This worked example follows a small designed protein, a 70-residue minibinder, as it was altered step by step against a methyltransferase type 11 protein from Thermoanaerobacteraceae. Enzymes of this family transfer methyl groups, and the sequence shown may be one domain of a larger protein.

Target sequence: MNYIEYFDSIAGEWDEIRKKYFDDDIRNIAIERSNIKNKGGLIVADIGTGSGFMALELSKYAREVVGIDVSDEMLKYAKQTAENAGINNIIFLKGSMEQIPIIDDSIDVVFSNMVLHHVENPFKGIMEIHRILKPGGMLIITDVMKHSSEWARFEMYDRWLGFNLEDIEKWLIHSNFKEILVKETGLYATAKSSKGEIAKTGIFIAKGIKE

Starting binder sequence: MKKASEEEIENIYRKIRLLFELFGNGKNLVEDSKITVEEVLEFYEEFKERGSGISEELLELAEKLKEKLK

Every structure, contact and effect described here is a structural model's prediction: likely, but not verified by experiment.

The site on the target combines a greasy strip with a charged rim. Ile91 and Leu93 lie on strands, with Pro101 and Ile102 in a nearby loop. Around them sit Arg63, Glu64, Lys79 and Asn88. In the starting design, the binder's first helix covered much of this surface. Its Leu18 and Leu19 lay against Ile91, Phe23 reached Leu93, Pro101 and Ile102, Arg14 formed a salt bridge with Glu64, and Glu21 formed one with Arg63. The third helix added Glu57 and Glu60, both paired with Lys79. Each candidate below was built from the best design so far and compared with it.

## Candidate 1: Val40 to Ile

Val40 sits in the binder's second helix and had no steady contact with the target. The swap added a little nonpolar bulk. Computed binding stayed level, and the starting design was kept. Ile40 made no steady contact either, which probably explains why so small a change went unnoticed.

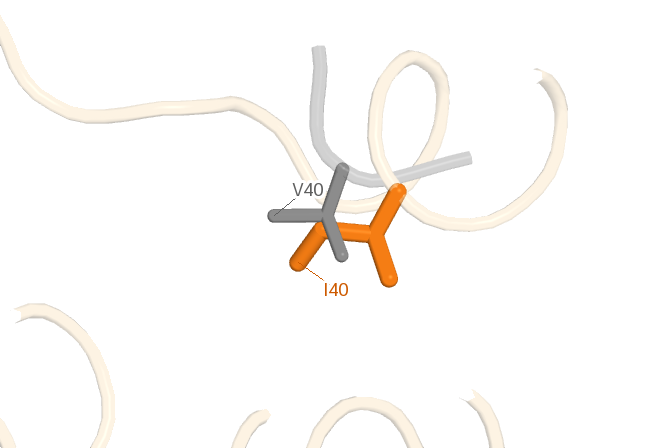
Val40 to Ile on the binder, with the old side chain in gray and the new one in orange; target residues would be blue, but none is close enough to be drawn. Throughout, dashed lines are the polar contacts of just the one model drawn; the discussion ignores those that don't recur across predictions.

## Candidate 2: Glu7 to Gln

Glu7 lies near the start of the first helix, and it too lacked a steady partner on the target. Glutamine is similar in size but carries no charge. Computed binding did not move appreciably, so the swap was not carried forward. Gln7 found no steady contact, and the lost charge seems to have had little to act on.

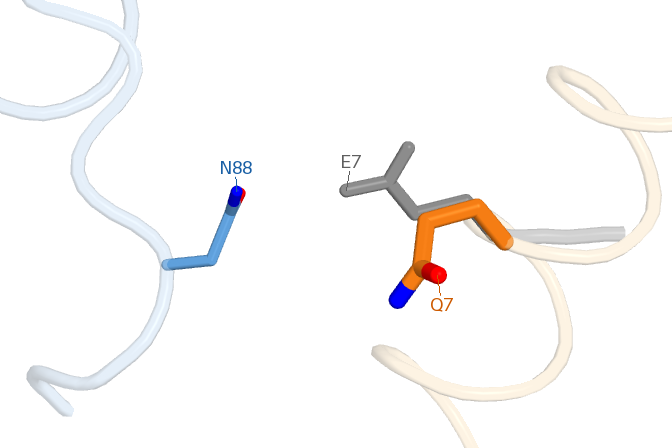
Glu7 to Gln on the binder, with the target's Asn88 drawn.

## Candidate 3: Lys15 to Asp

Lys15, in the first helix, made only light contact with the target's Asn88, Ile90 and Ile91. The swap replaced a long, positively charged side chain with a short, negatively charged one. Computed binding went down, and Lys15 stayed. The model no longer placed the binder with confidence, so no new contacts can be read. A likely reason is that aspartate offers the two isoleucines less nonpolar surface than the long carbon chain of lysine.

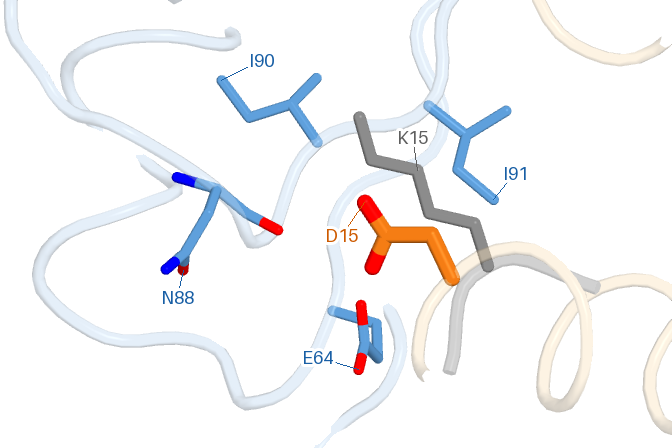
Lys15 to Asp, laid onto the earlier design's pose, near the target's Glu64, Asn88, Ile90 and Ile91.

## Candidate 4: Leu19 to Met, Glu21 to Asp, Ile54 to Leu

Three swaps came together. Leu19 touched Ile91 and Leu93, Glu21 held its salt bridge with Arg63, and Ile54, in a loop, rested against Pro101. Each replacement kept the general character of the original: nonpolar for nonpolar, acid for acid. Even so, computed binding fell, and all three were dropped. The predicted pose was too uncertain to show what replaced the old contacts, and nothing here separates the effects of the three swaps.

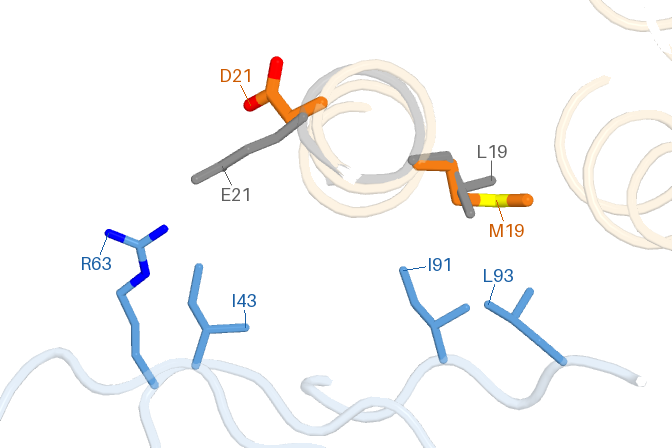
Leu19 to Met and Glu21 to Asp, with the target's Ile43, Arg63, Ile91 and Leu93.

## Candidate 5: Phe20 to Leu

Phe20 is in the first helix but had no steady contact with the target. The swap exchanged an aromatic ring for a smaller nonpolar side chain. Computed binding went up, and Leu20 entered the best design so far. The contacts do not explain the gain: Leu20 touched nothing steadily, while Phe23 lost Leu93 and Ile102, and Glu57 lost Ile91. An effect within the binder itself is possible, but the model's contacts cannot confirm it.

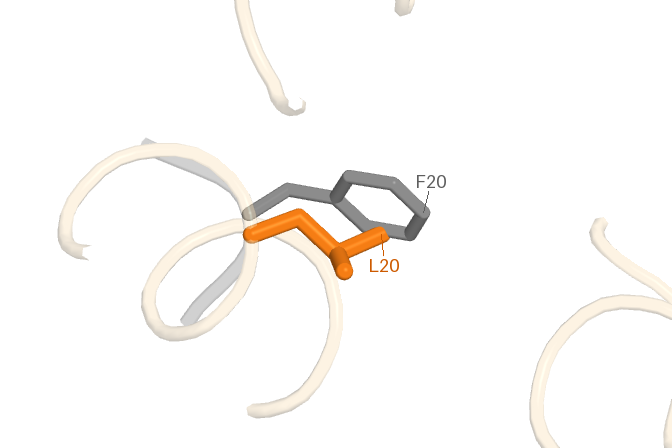
Phe20 to Leu on the binder; no target residue is close enough to be drawn.

## Candidate 6: Ile12 to Leu, Leu18 to Phe, Val30 to Pro

Of these three positions, only Leu18 had steady contacts, with Glu64 and Ile91. Ile12, also in the first helix, and Val30, in the loop after it, had none. Computed binding rose again, and all three swaps were carried forward.

The binder shifted on the target. Phe18 now touched Ile43, Glu64, Val65, Val66 and Ile91, while Pro30 met Pro101. Leu12 still touched nothing steadily. Elsewhere, Glu21 paired with Arg63, Phe23 met Leu93 and Asp32 lay against Lys94, but Leu19 lost Leu93, Ile54 lost Pro101 and Glu57 lost its salt bridge with Lys79. The larger aromatic ring at position 18 plausibly helped by covering more nonpolar surface, though the three swaps were never tested apart.

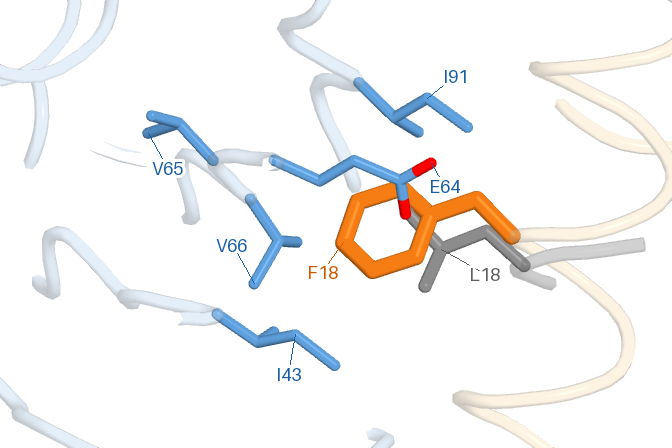
Leu18 to Phe, with the target's Ile43, Glu64, Val65, Val66 and Ile91.

## Candidate 7: Glu7 to Gln

The swap from candidate 2 was tried again, now in the shifted pose, where Glu7 had a faint contact with Asn88. Computed binding was again essentially unchanged, and Glu7 was retained. Gln7 lost even that faint contact, which suggests it had been worth little.

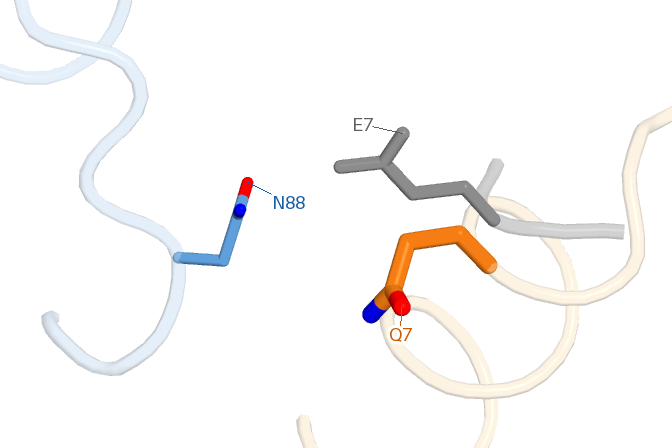
Glu7 to Gln in the newer design, with the target's Asn88.

## Candidate 8: Phe23 to His

Phe23, near the end of the first helix, lay against Leu93. Histidine keeps an aromatic ring, but a smaller and more polar one. The model predicted weaker binding, and Phe23 stayed. The His23 side chain gained a hydrogen bond to the backbone of Pro101 but lost the contact with Leu93. That bond apparently did not repay the lost nonpolar contact.

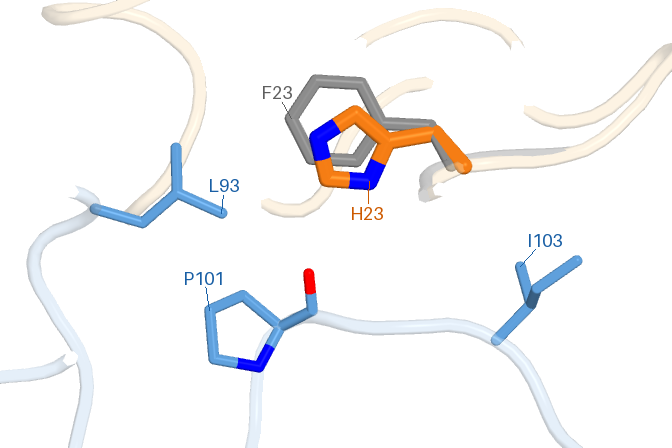
Phe23 to His, with the target's Leu93, Pro101 and Ile103.

## Candidate 9: Leu19 to Asn, Glu21 to Trp, Asp32 to Tyr

Here Leu19 touched Ile91, Glu21 paired with Arg63, and Asp32, in the loop before the second helix, lay against Lys94. The swaps put a polar side chain at position 19 and large aromatic ones at 21 and 32. Computed binding dropped sharply, and none was kept. The pose became unreliable, so the new side chains cannot be assigned contacts. Polar asparagine facing Ile91 may have contributed, but the other two swaps could equally be to blame.

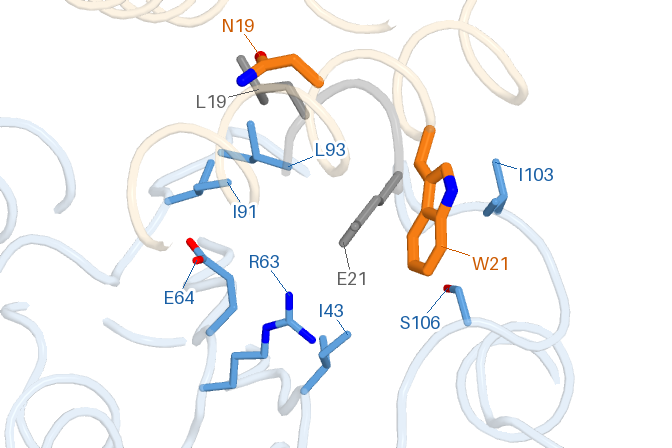
Glu21 to Trp and Leu19 to Asn, with target residues including Ile43, Arg63, Glu64, Ile91 and Leu93.

## Candidate 10: Phe18 to Asn, Leu19 to Phe, Asp32 to Glu

This candidate removed the ring at Phe18, which touched Ile43, Glu64, Val65, Val66 and Ile91, and placed a new ring at position 19, where leucine met Ile91. Asp32, against Lys94, was lengthened to glutamate. A large fall in computed binding followed, and the best design so far stood. No trustworthy pose remained. Losing the broad nonpolar contact of Phe18 is a plausible cause, although the combination hides each swap's share.

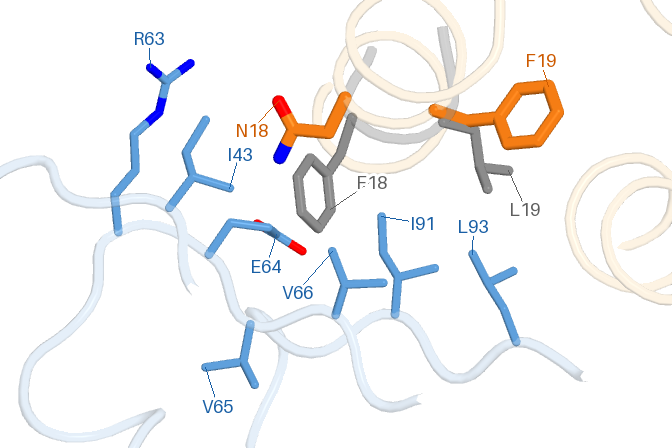
Phe18 to Asn and Leu19 to Phe, with target residues including Ile43, Val65, Val66, Ile91 and Leu93.

## Candidate 11: Leu19 to Val, Glu21 to Thr, Pro30 to Asp

Leu19 touched Ile91, Glu21 paired with Arg63, and Pro30 rested on Pro101. The replacements were a smaller nonpolar residue, an uncharged one and an acid. Computed binding was far lower, so all three were discarded. Once more the model gave no dependable placement. A charged aspartate would suit the nonpolar Pro101 poorly, but that is only one candidate explanation among three swaps.

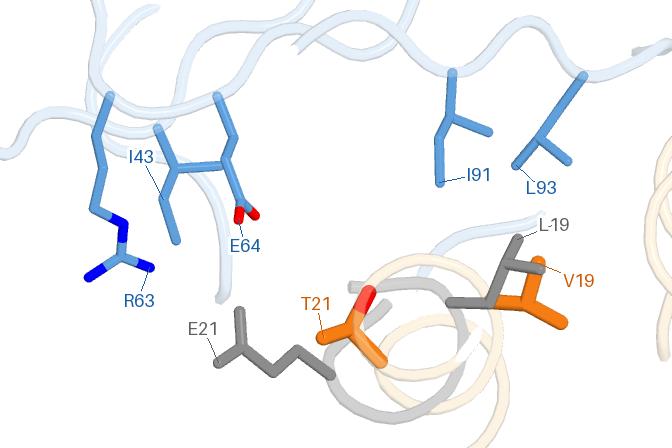
Glu21 to Thr and Leu19 to Val, laid onto the earlier design's pose, with the target's Ile43, Arg63, Glu64, Ile91 and Leu93.

## Candidate 12: Glu21 to Lys, Ile35 to Lys, Thr36 to Asp

Glu21 held its salt bridge with Arg63. In the second helix, Ile35 had no steady contact and Thr36 touched Leu93. The first swap reversed a charge; the other two introduced charges. Computed binding went up, and all three swaps were carried forward.

Asp36 formed a salt bridge with Lys79, kept its contact with Leu93, and made a side-chain hydrogen bond to the backbone of Lys94. Lys21 touched Ile43 but sat near the like-charged Arg63, and Lys35 had no steady contact. The new attraction between Asp36 and Lys79 is the likeliest source of the gain, though no single-swap test confirmed it.

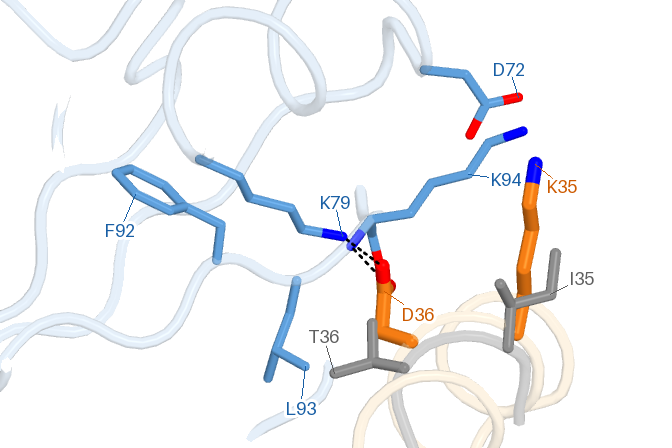
Thr36 to Asp and Ile35 to Lys, with the target's Asp72, Lys79, Phe92, Leu93 and Lys94.

## Candidate 13: Lys21 to Arg

Lys21 now lay against Ile43, with Arg63 close by. Arginine is also long and positively charged. Computed binding held steady, and Lys21 remained. Arg21 reproduced the same contact and the same unfavorable proximity to Arg63, in keeping with the similarity of the two side chains.

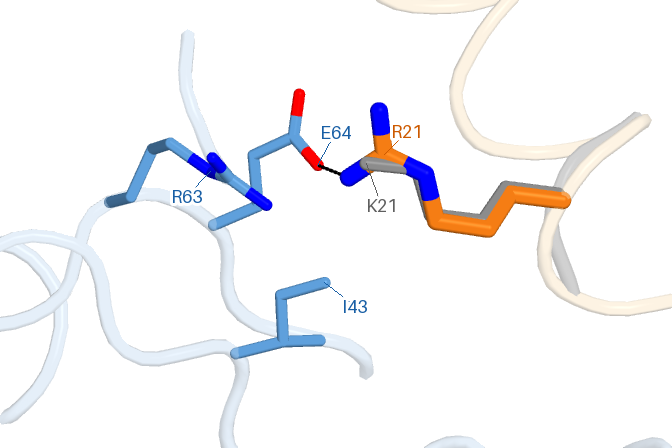
Lys21 to Arg, with the target's Ile43, Arg63 and Glu64.

## Candidate 14: Lys15 to Trp, Gly24 to Tyr, Asn25 to Gln

Lys15 lay against Ile91. Gly24 and Asn25, in the loop after the first helix, only grazed Ile103. Two of the swaps added large aromatic side chains, one of them in place of glycine, which has none. Computed binding plunged, and the previous design was kept. The pose was lost, so the contacts offer no account of the new residues. Crowding from the added bulk is possible, but the swaps cannot be judged separately.

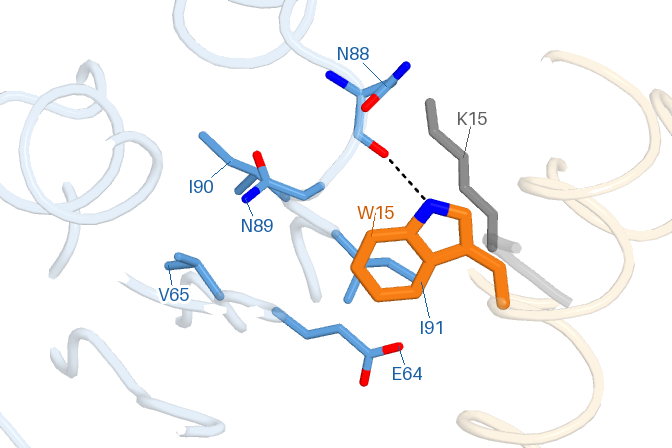
Lys15 to Trp, with target residues including Glu64, Asn88, Asn89, Ile90 and Ile91.

## Candidate 15: Ser33 to Pro

Ser33, at the start of the second helix, had slight contact with Lys94 and Pro101. The swap replaced a small polar side chain with a nonpolar ring. Computed binding improved, and Pro33 joined the best design so far. It lay against Leu93 and Pro101, while neighboring Asp32 gained contact with Gly95. The added nonpolar surface facing Leu93 and Pro101 is a reasonable explanation.

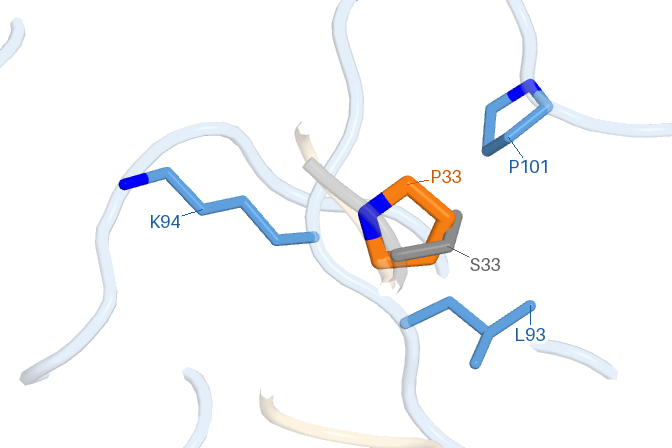
Ser33 to Pro, with the target's Leu93, Lys94 and Pro101.

## Candidate 16: Asp32 to Ala

Asp32 touched Lys94 and Gly95. Alanine removed both its charge and most of its side chain. The model saw no meaningful difference in binding, and Asp32 was kept. Ala32 still touched Lys94 but lost Gly95, so that second contact, and the charge, appear to have mattered little.

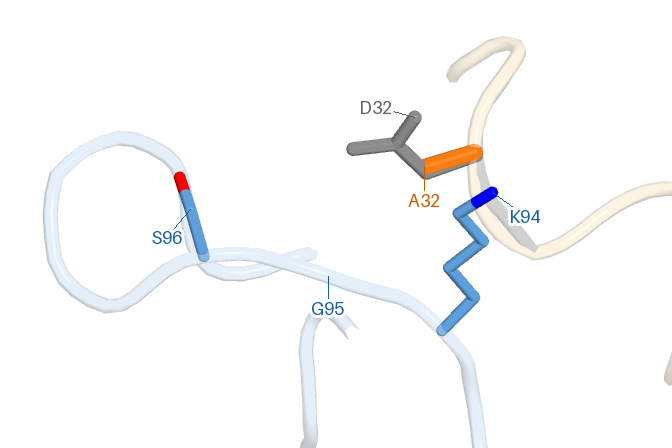
Asp32 to Ala, with the target's Lys94, Gly95 and Ser96.

## The final design

The best design overall was the one that gained Pro33 in candidate 15. Its computed binding was far better than the starting design's, and the model placed its interface with confidence.

Final binder sequence: MKKASEEEIENLYRKIRFLLKLFGNGKNLPEDPKKDVEEVLEFYEEFKERGSGISEELLELAEKLKEKLK

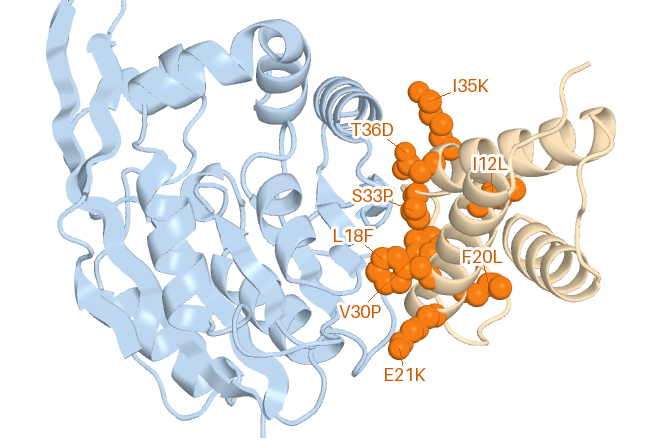
The whole final complex, with the target in pale blue, the binder in pale orange, and the side chains that differ from the start as orange spheres.

## What this target wants from a binder

The predictions favor a first helix that lays nonpolar side chains along the target's strands. Phe18 covers Ile43, Val65, Val66 and Ile91, and Leu19 meets Ile91 and Leu93. Phe23 also meets Leu93, and its swap to histidine, tested alone, lowered computed binding. Position 18 seems to want a large nonpolar residue, though its swaps always came in company. Leucine looks the safest choice at 19: methionine, asparagine, phenylalanine and valine all appeared in candidates that fell, but never alone.

Proline suits position 33, where it was tested alone, and probably position 30; both face Pro101. Charge belongs at the rim. Arg14 pairs with Glu64, while Asp36 and Glu39 pair with Lys79. Position 21 accepts lysine or arginine against Ile43, even beside Arg63, so a salt bridge there does not appear essential.

What to avoid is a short acid at position 15, where lysine serves better, and probably polar or charged residues facing the nonpolar strip. Bulky additions at 15 and 24 are doubtful, since they failed only as part of a group. Positions 7, 32 and 40 tolerated the single swaps tried there, so they offer little leverage. Finally, Leu20 is a reminder that a residue without steady target contact can still matter to the prediction, for reasons the contacts do not reveal.